# Minibinder mutants against a DUF7665 domain-containing protein

The target is a DUF7665 domain-containing protein from Actinomycetes.

Target sequence: MSDSEQTMSPGEARLRADLAGEAFMVGLQAEKWRNPLLEWPVLRIHVAVGDREFVRMRLLVDGYPSRAPGGQLWDDSSNSPQPVGKWPTGGTAGKVFRPDWSPPNQNAPYLPCDRAGLSTHPDWAHAIPDRAWNAARTIDFYLDEIYGELTDARLPTERAA

Starting binder sequence: MDVEVEEVTGEEPNLVPPSRAGEFRFYAIEVPRDATYEQLDEAQEEAARQVGVLVNSIVLAKRPSADPDLKRFAFLVRRR

Predicted structure:
């Protein structure tokens, strides 16, 4: 074993394996997400919004996979949570990124796959288990849940094409 | 941003189980410690170009750097 084994937790090792896995790579190649950057315990990644746009997310992944990832919509230029005026809207995005229901981690998704969602709704693991995080899930499961909720969304009309 | 892509041998088998390490080539880049996340996106794109793969096929994962003024990131590419 190399000298790096002393610095890597089992959670980081599991996440790195999942990021090298086929399901994650298929999603990356399909541009459902892009630009993954792992600085343990933070995974930064862009997730597709509608047809050709992307939103940036910062995922806290400490305790992976026993603990669900905790996502936030993120503004990389200010290195801070994405302001509400720049959140994706349309489709089901407003049910997921909810200004009135944001948890303390700001900009978190209101979903059973997410740390903040599960912590505020622990009953979701029983009520909707097919969408809930558990320790057998992988990072691509989490990202697919976010992606699916943003498929019919758009970013605000300040423009770049 | 311009980066120098280094092929790494033998030091990154912990990205995959040892029985699968032969399926991949391992690479690393180093960038300034204060690089912005936009510059890191650009560095990822340039690294992919230098190794001849699409950017949508690599994941940057932070590694220790010997130079405190730099950050080091590793990625893997499936062998052909």
């Amino acid at each position: 074993m190399s000298d790096s084994e002393q610095t890597m937790s089992p959670g980081e090792a599991r996440l790195r394996a999942d990021l090298a896995g086929e399901a994650f790579m298929v999603g990356l190649q399909a541009e459902k997400w892009r630009n993954p950057l792992l600085e343990w315990p933070v995974l930064r990644i862009h997730v597709a919004v509608g047809d050709r746009e992307f939103v940036r997310m910062r995922l806290l992944v400490d305790g992976y996979p026993s603990r669900a990832p905790g996502g936030q919509l993120w503004d990389d230029s200010s290195n801070s949570p994405q302001p509400v005026g720049k959140w994706p809207t349309g489709g089901t995005a407003g049910k997921v990124f909810r200004p009135d229901w944001s948890p303390p981690n700001q900009n978190a998704p209101y979903l059973p796959c997410d740390r903040a969602g599960l912590s505020t709704h622990p009953d979701w693991a029983h009520a909707i288990p097919d969408r809930a995080w558990n320790a057998a899930r992988t990072i691509d499961f989490y990202l697919d849940e976010i992606y699916g909720e943003l498929t019919d969304a758009r970013l605000p009309t300040e423009r770049a094409a | 941003m311009d980066v120098e892509v280094e092929e790494v041998t033998g030091e990154e088998p912990n990205l995959v189980p040892p029985s699968r390490a032969g399926e991949f080539r391992f690479y690393a880049i180093e960038v300034p410690r204060d690089a912005t996340y936009e510059q890191l996106d650009e560095a990822q794109e340039e690294a992919a170009r230098q190794v001849g793969v699409l950017v949508n096929s690599i994941v940057l994962a932070k590694r220790p750097s010997a130079d405190p003024d730099l950050k080091r990131f590793a990625f893997l590419v499936r062998r052909r």

All structures and binding effects described here are computed predictions, not measurements.

1. Q: Would the Y37D mutant be preferred over the starting design for engaging the target?

A: No, it is predicted to bind far worse. In the binder's second helix, Y37 rests against target L37, R44, D76 and N79 and hydrogen-bonds to target E39. With aspartate there, the binder cannot be placed reliably on the target, so its new contacts are unknown. The mutation probably hurts by removing a broad aromatic surface and bringing a negative charge near the target's acidic E39 and D76. The starting design remains the running best.

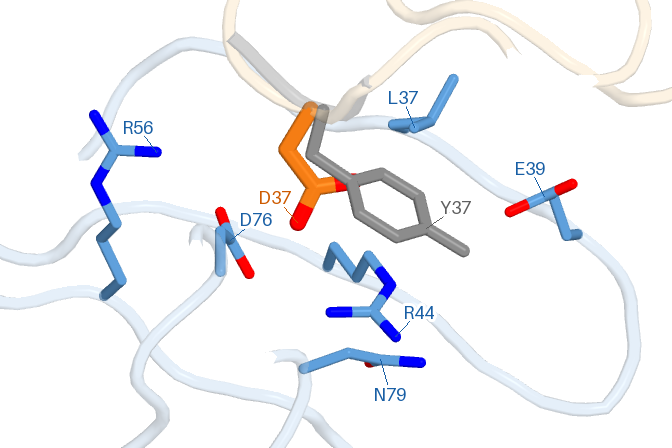
Y37D laid onto the earlier design's pose, with the old side chain gray, the new one orange, and target L37, E39, R44, R56, D76 and N79 blue. The close-ups each come from a single predicted structure, whose polar contacts are dashed; a bond that most other predictions lack is treated as absent in the text.

2. Q: Is the V55P mutant going to bind the target worse?

A: No, it is predicted to bind far better, and V55P is carried forward. In a binder loop, V55 only grazes target N35, and proline has no lasting target contact. Elsewhere, binder N56 gains contact with target R34, while binder A61 and F73 lose their packing on target L38 and E39, respectively. These shifts do not readily explain so large a gain. Proline restricts the backbone, so it may hold the loop in a shape suited to binding.

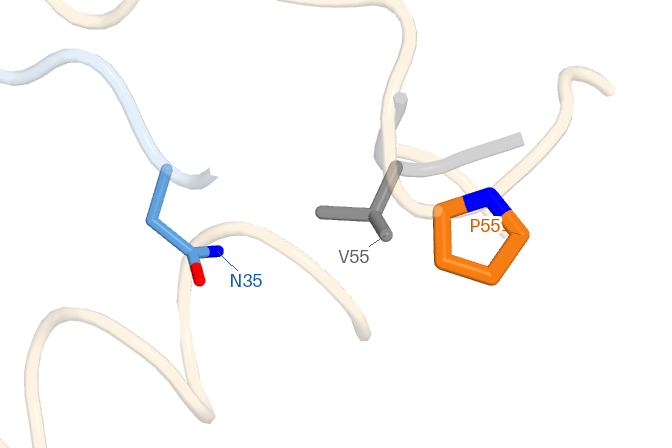
V55P beside target N35.

3. Q: Can N56G be regarded as beneficial for engagement of the target?

A: Yes, it is beneficial in the prediction, and it joins V55P in the running best. The binder's loop asparagine hydrogen-bonds to the backbone of target L28, W33 and N35 and lies against target L28 and R34. Glycine replaces these contacts with a backbone-to-backbone hydrogen bond to target N35. Binder Y37, E45 and L54 also gain packing against target N79, N35 and Q29, respectively, though binder D41 loses its contact with N35. Glycine's small size and backbone freedom may let the loop settle more comfortably against the target.

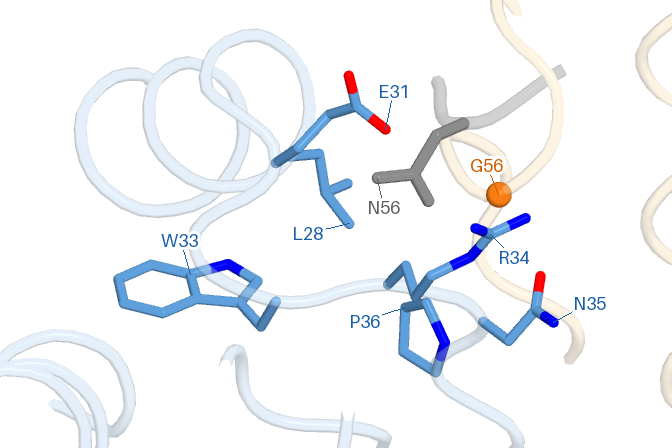
N56G with target L28, E31, W33, R34, N35 and P36.

4. Q: Would the F73D mutant bind the target more weakly than the running best, or more strongly?

A: More weakly, the prediction says, so it is set aside. From the binder's third strand, F73 covers target L37 and E39, whereas aspartate only brushes L37. Losing the ring probably uncovers the hydrophobic L37 and puts an acid near the acidic E39. A close approach between the positive charges of binder R63 and target R16 also disappears, but any relief is evidently not enough.

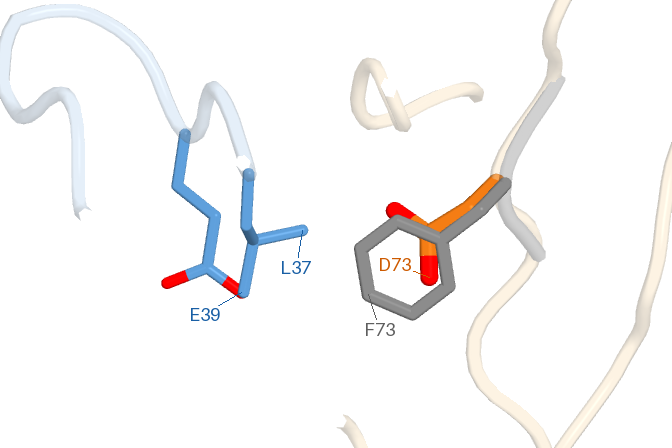
F73D with target L37 and E39.

5. Q: Would the S57F mutant be favored over the running best?

A: No, the running best is expected to bind far better, and it keeps its serine. This binder loop residue lightly touches target L28 and Q29. Phenylalanine settles against Q29, and binder L40 gains contact with target L37. However, binder E45 loses a salt bridge to target R34, and binder L54 comes away from target Q29 and E31. The bulky ring seems to make its own contact at the expense of its neighbors.

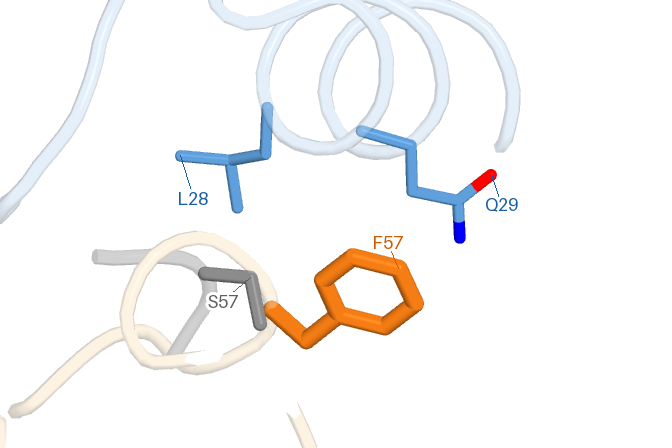
S57F next to target L28 and Q29.

6. Q: Is the P13A mutant going to bind worse than the running best?

A: No, its computed binding is better, and P13A is carried forward with V55P and N56G. Proline and alanine both only skim target R16 from this binder loop. The contact gained lies elsewhere, where binder A61 once more meets target L38. Local contacts do not explain the result, though a less constrained loop might help the binder's second strand sit against the target.

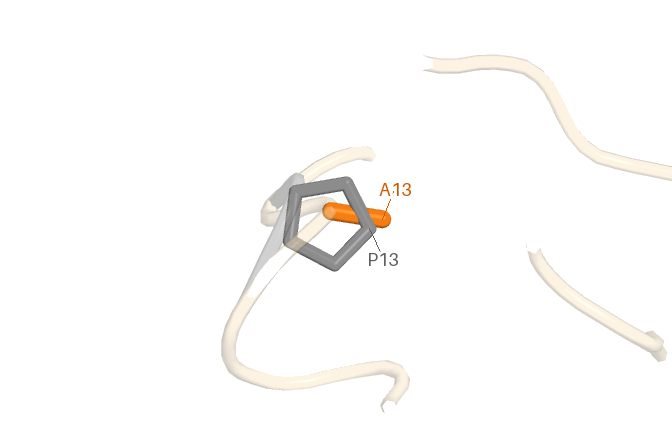
P13A, with no target residue near enough to be drawn.

7. Q: Does L54I count as beneficial for engaging the target?

A: No, it is predicted to be inconsequential, and leucine stays. Binder loop residue L54 leans on target Q29 and E31, while isoleucine, which branches closer to the backbone, hardly reaches Q29. Since this loss costs nothing evident, packing against these polar target residues probably contributes little on its own.

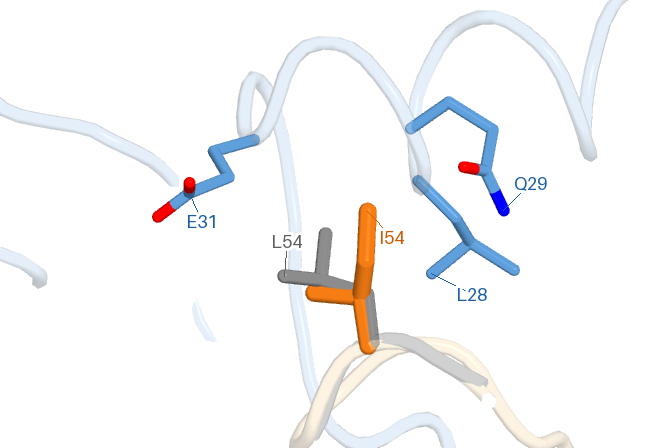
L54I with target L28, Q29 and E31.

8. Q: Would the R20F mutant be a weaker binder than the running best, or a stronger one?

A: Weaker, by prediction, so it is not kept. In the binder's first helix, R20 makes only glancing contact with target A17 and A20. Phenylalanine could in principle suit those small nonpolar side chains, but it forms no stable contact with the target. With so little contact to lose, the interface does not explain the decline.

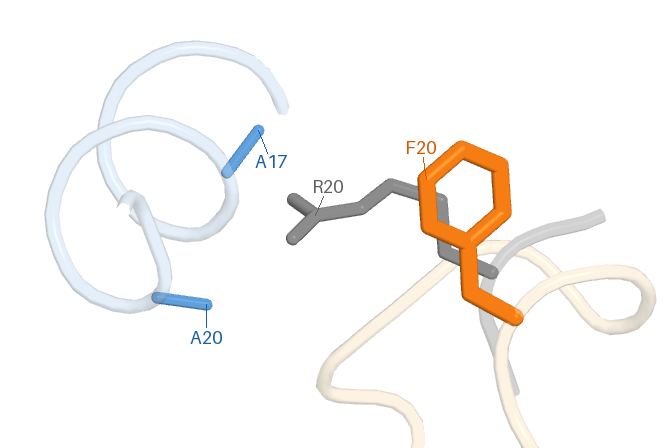
R20F near target A17 and A20.

9. Q: Would the N14V mutant be preferred over the running best?

A: No, neither is predicted to bind better, and asparagine stays. Binder loop residue N14 hydrogen-bonds to target R16 through its backbone. Valine keeps that bond and adds nonpolar contact with target M8. A backbone bond can survive a change of side chain, and the extra packing appears to add little.

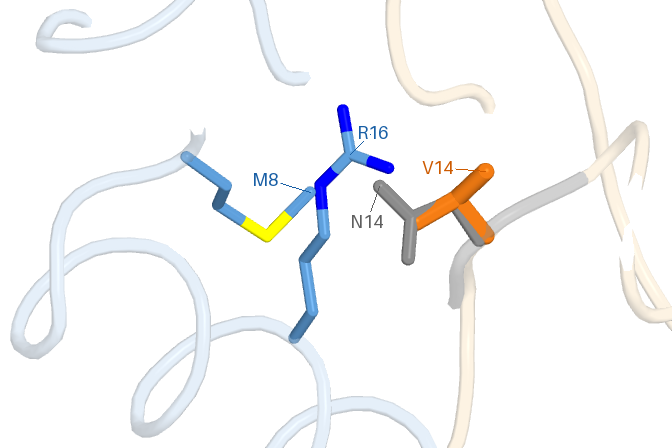
N14V with target M8 and R16.

10. Q: Is the R20W mutant going to bind the target worse?

A: No, it is expected to bind about equally, and the running best is unchanged. Where the binder's arginine only grazes target A17 and A20, the large tryptophan ring rests on A17. An alanine offers little surface to bury, which may limit the benefit. Set beside R20F, this also suggests that an aromatic ring here is not harmful in itself.

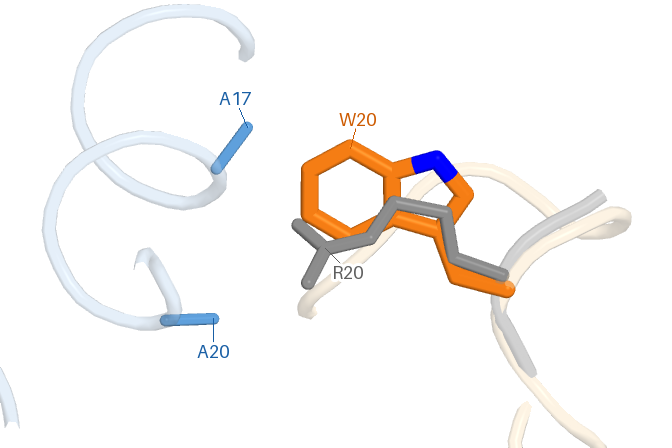
R20W near target A17 and A20.

11. Q: Can D41E be regarded as beneficial for binding?

A: No, it makes no real difference to modelled binding, so aspartate is retained. From the binder's second helix, D41 hydrogen-bonds to target H46 and forms a salt bridge with target R56, while lying near the like charge of target D76. The longer glutamate keeps the salt bridge, swaps the hydrogen bond for packing against H46, and is no longer close to D76. The preserved charge pair may be what matters, with the other changes balancing out.

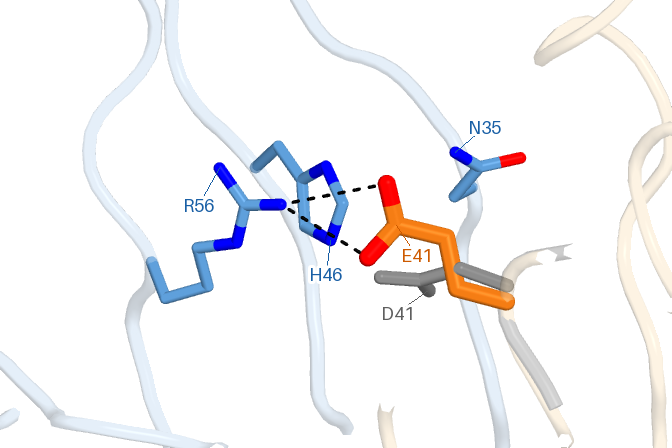
D41E with target N35, H46 and R56.

12. Q: Would the L54F mutant bind more weakly than the running best, or more strongly?

A: Probably neither, as the two are predicted to be roughly equal, and leucine again stays. Binder L54 contacts target Q29 and E31, whereas phenylalanine lies against E31 alone. Together with L54I, this suggests that the position accepts hydrophobic side chains of quite different shapes.

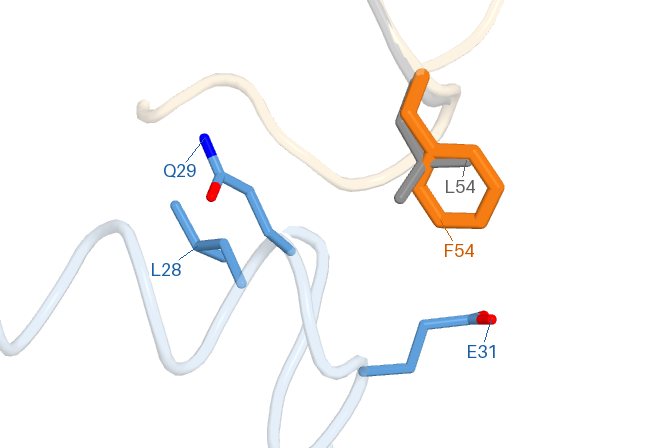
L54F with target L28, Q29 and E31.

13. Q: Would the Q44Y mutant be favored over the running best for engaging the target?

A: No, the running best is predicted to bind better and is retained. In the binder's second helix, Q44 lies against target N35 and hydrogen-bonds to the backbone of target P36. Tyrosine keeps the packing but loses that bond. Nearby, binder D41 switches its hydrogen bond from target H46 to N35, and binder E45 loses its packing against N35. Glutamine's flexible amide probably reaches the target backbone in a way the rigid, bulkier ring cannot.

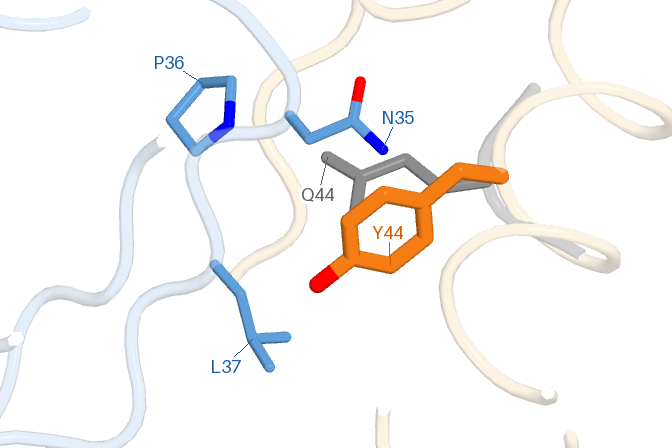
Q44Y beside target N35, P36 and L37.

14. Q: Is the N14H mutant going to bind worse than the running best?

A: No, its computed binding is about the same, and it is not adopted. Like valine, histidine preserves the binder's backbone hydrogen bond to target R16 and adds contact with target M8. Two very different replacements thus give the same result, suggesting that the side chain at this loop position matters little.

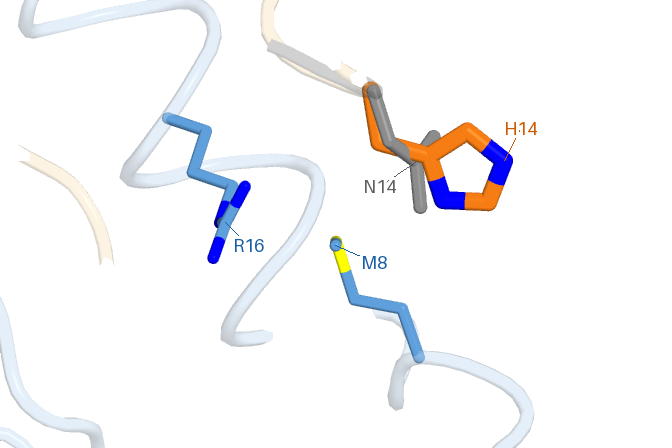
N14H with target M8 and R16.

15. Q: Can A61V be considered beneficial for engagement of the target?

A: No, its predicted effect is negligible, and alanine stays. In the binder's second strand, A61 sits against target L38. Valine keeps that contact and also reaches target R16, but the backbone of neighboring binder K62 loses its hydrogen bond to R16. The added packing and the lost bond may cancel.

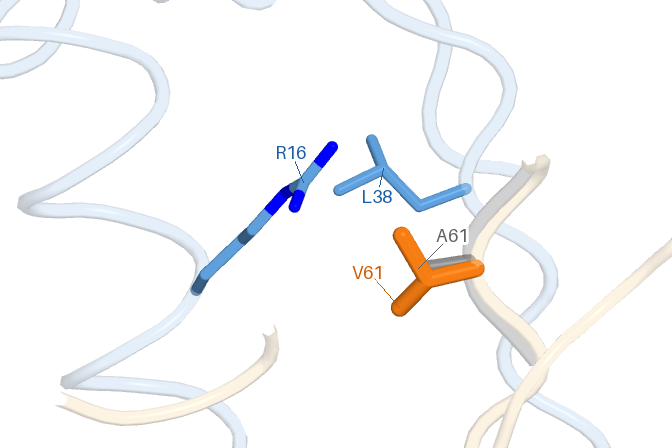
A61V with target R16 and L38.

16. Q: Would the L15Q mutant hold the target more weakly than the running best, or more strongly?

A: Most likely neither, with roughly equal binding predicted, so the running best stands. Binder loop residue L15 lies against target R16, while the more polar glutamine scarcely touches it. This packing therefore seems to be a minor part of the interface.

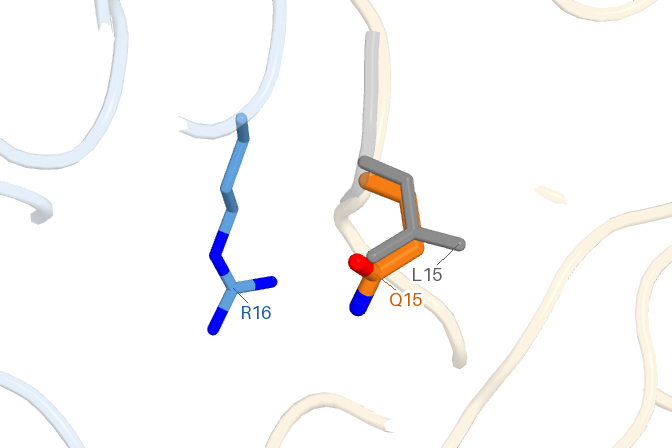
L15Q beside target R16.

17. Q: Would the R20M mutant be preferred over the running best?

A: No, neither is expected to bind better, and arginine stays. Methionine gives up the binder's faint contacts with target A17 and A20 and makes no persistent new ones. The positive charge thus appears dispensable. Phenylalanine loses the same charge and contacts, so those losses alone cannot explain why R20F fares worse.

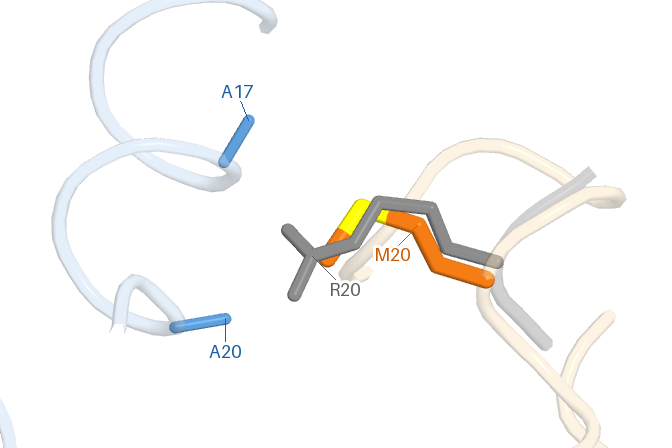
R20M near target A17 and A20.

18. Q: Is the A61S mutant going to bind the target worse?

A: No, it is predicted to bind about equally, and it is not carried forward. Binder A61 fits against target L38, while the similarly small but polar serine only brushes target R16 and L38. Taken with A61V, this suggests that the strand relies more on the backbone pairing of its neighbors with the target than on this side chain.

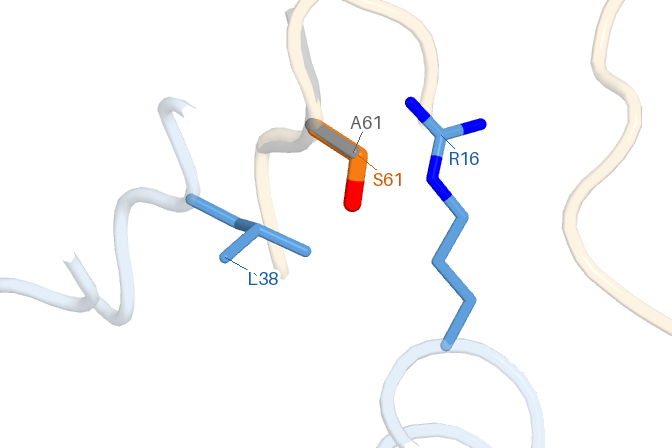
A61S with target R16 and L38.

The best design overall carries P13A, V55P and N56G. It is predicted to bind far better than the starting design, and its interface is modelled with confidence.

Final binder sequence: MDVEVEEVTGEEANLVPPSRAGEFRFYAIEVPRDATYEQLDEAQEEAARQVGVLPGSIVLAKRPSADPDLKRFAFLVRRR

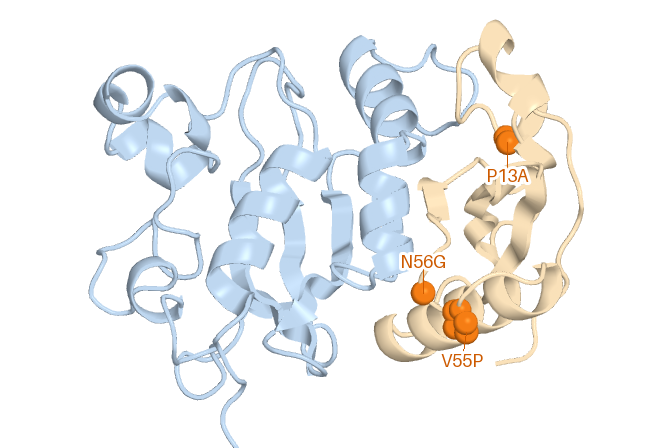
The whole final complex, with the target pale blue, the binder pale orange, and the side chains that differ from the start as orange spheres.

For this target, the predictions favor a binder that pairs a strand with the target's backbone and surrounds the pairing with hydrophobic side chains. Binder L60 and K62 supply the backbone hydrogen bonds to target P36 and L38, and binder V59 nestles against target L19, F24 and P36. Binder K62 and K71 form salt bridges with target E39. None of these binder positions is mutated here, so their importance is inferred from the structure alone.

Among the residues tried, the predictions favor aromatic rings at binder positions 37 and 73 to cover target L37, and glutamine at binder position 44 to reach the backbone of target P36. Either acidic residue serves at binder position 41, opposite target R56. In the binder's loops, proline at 55, glycine at 56 and alanine at 13 are preferred, probably for their effects on backbone shape. Binder positions 14, 15, 54 and 61 tolerate the replacements tried without gaining from them.

The changes to avoid in the binder, by prediction, are aspartate at 37 or 73, near the target's acidic E39, and a bulky ring at 44 or 57, where it appears to disturb neighboring contacts. Phenylalanine at binder position 20 is also disfavored, although tryptophan and methionine are tolerated there.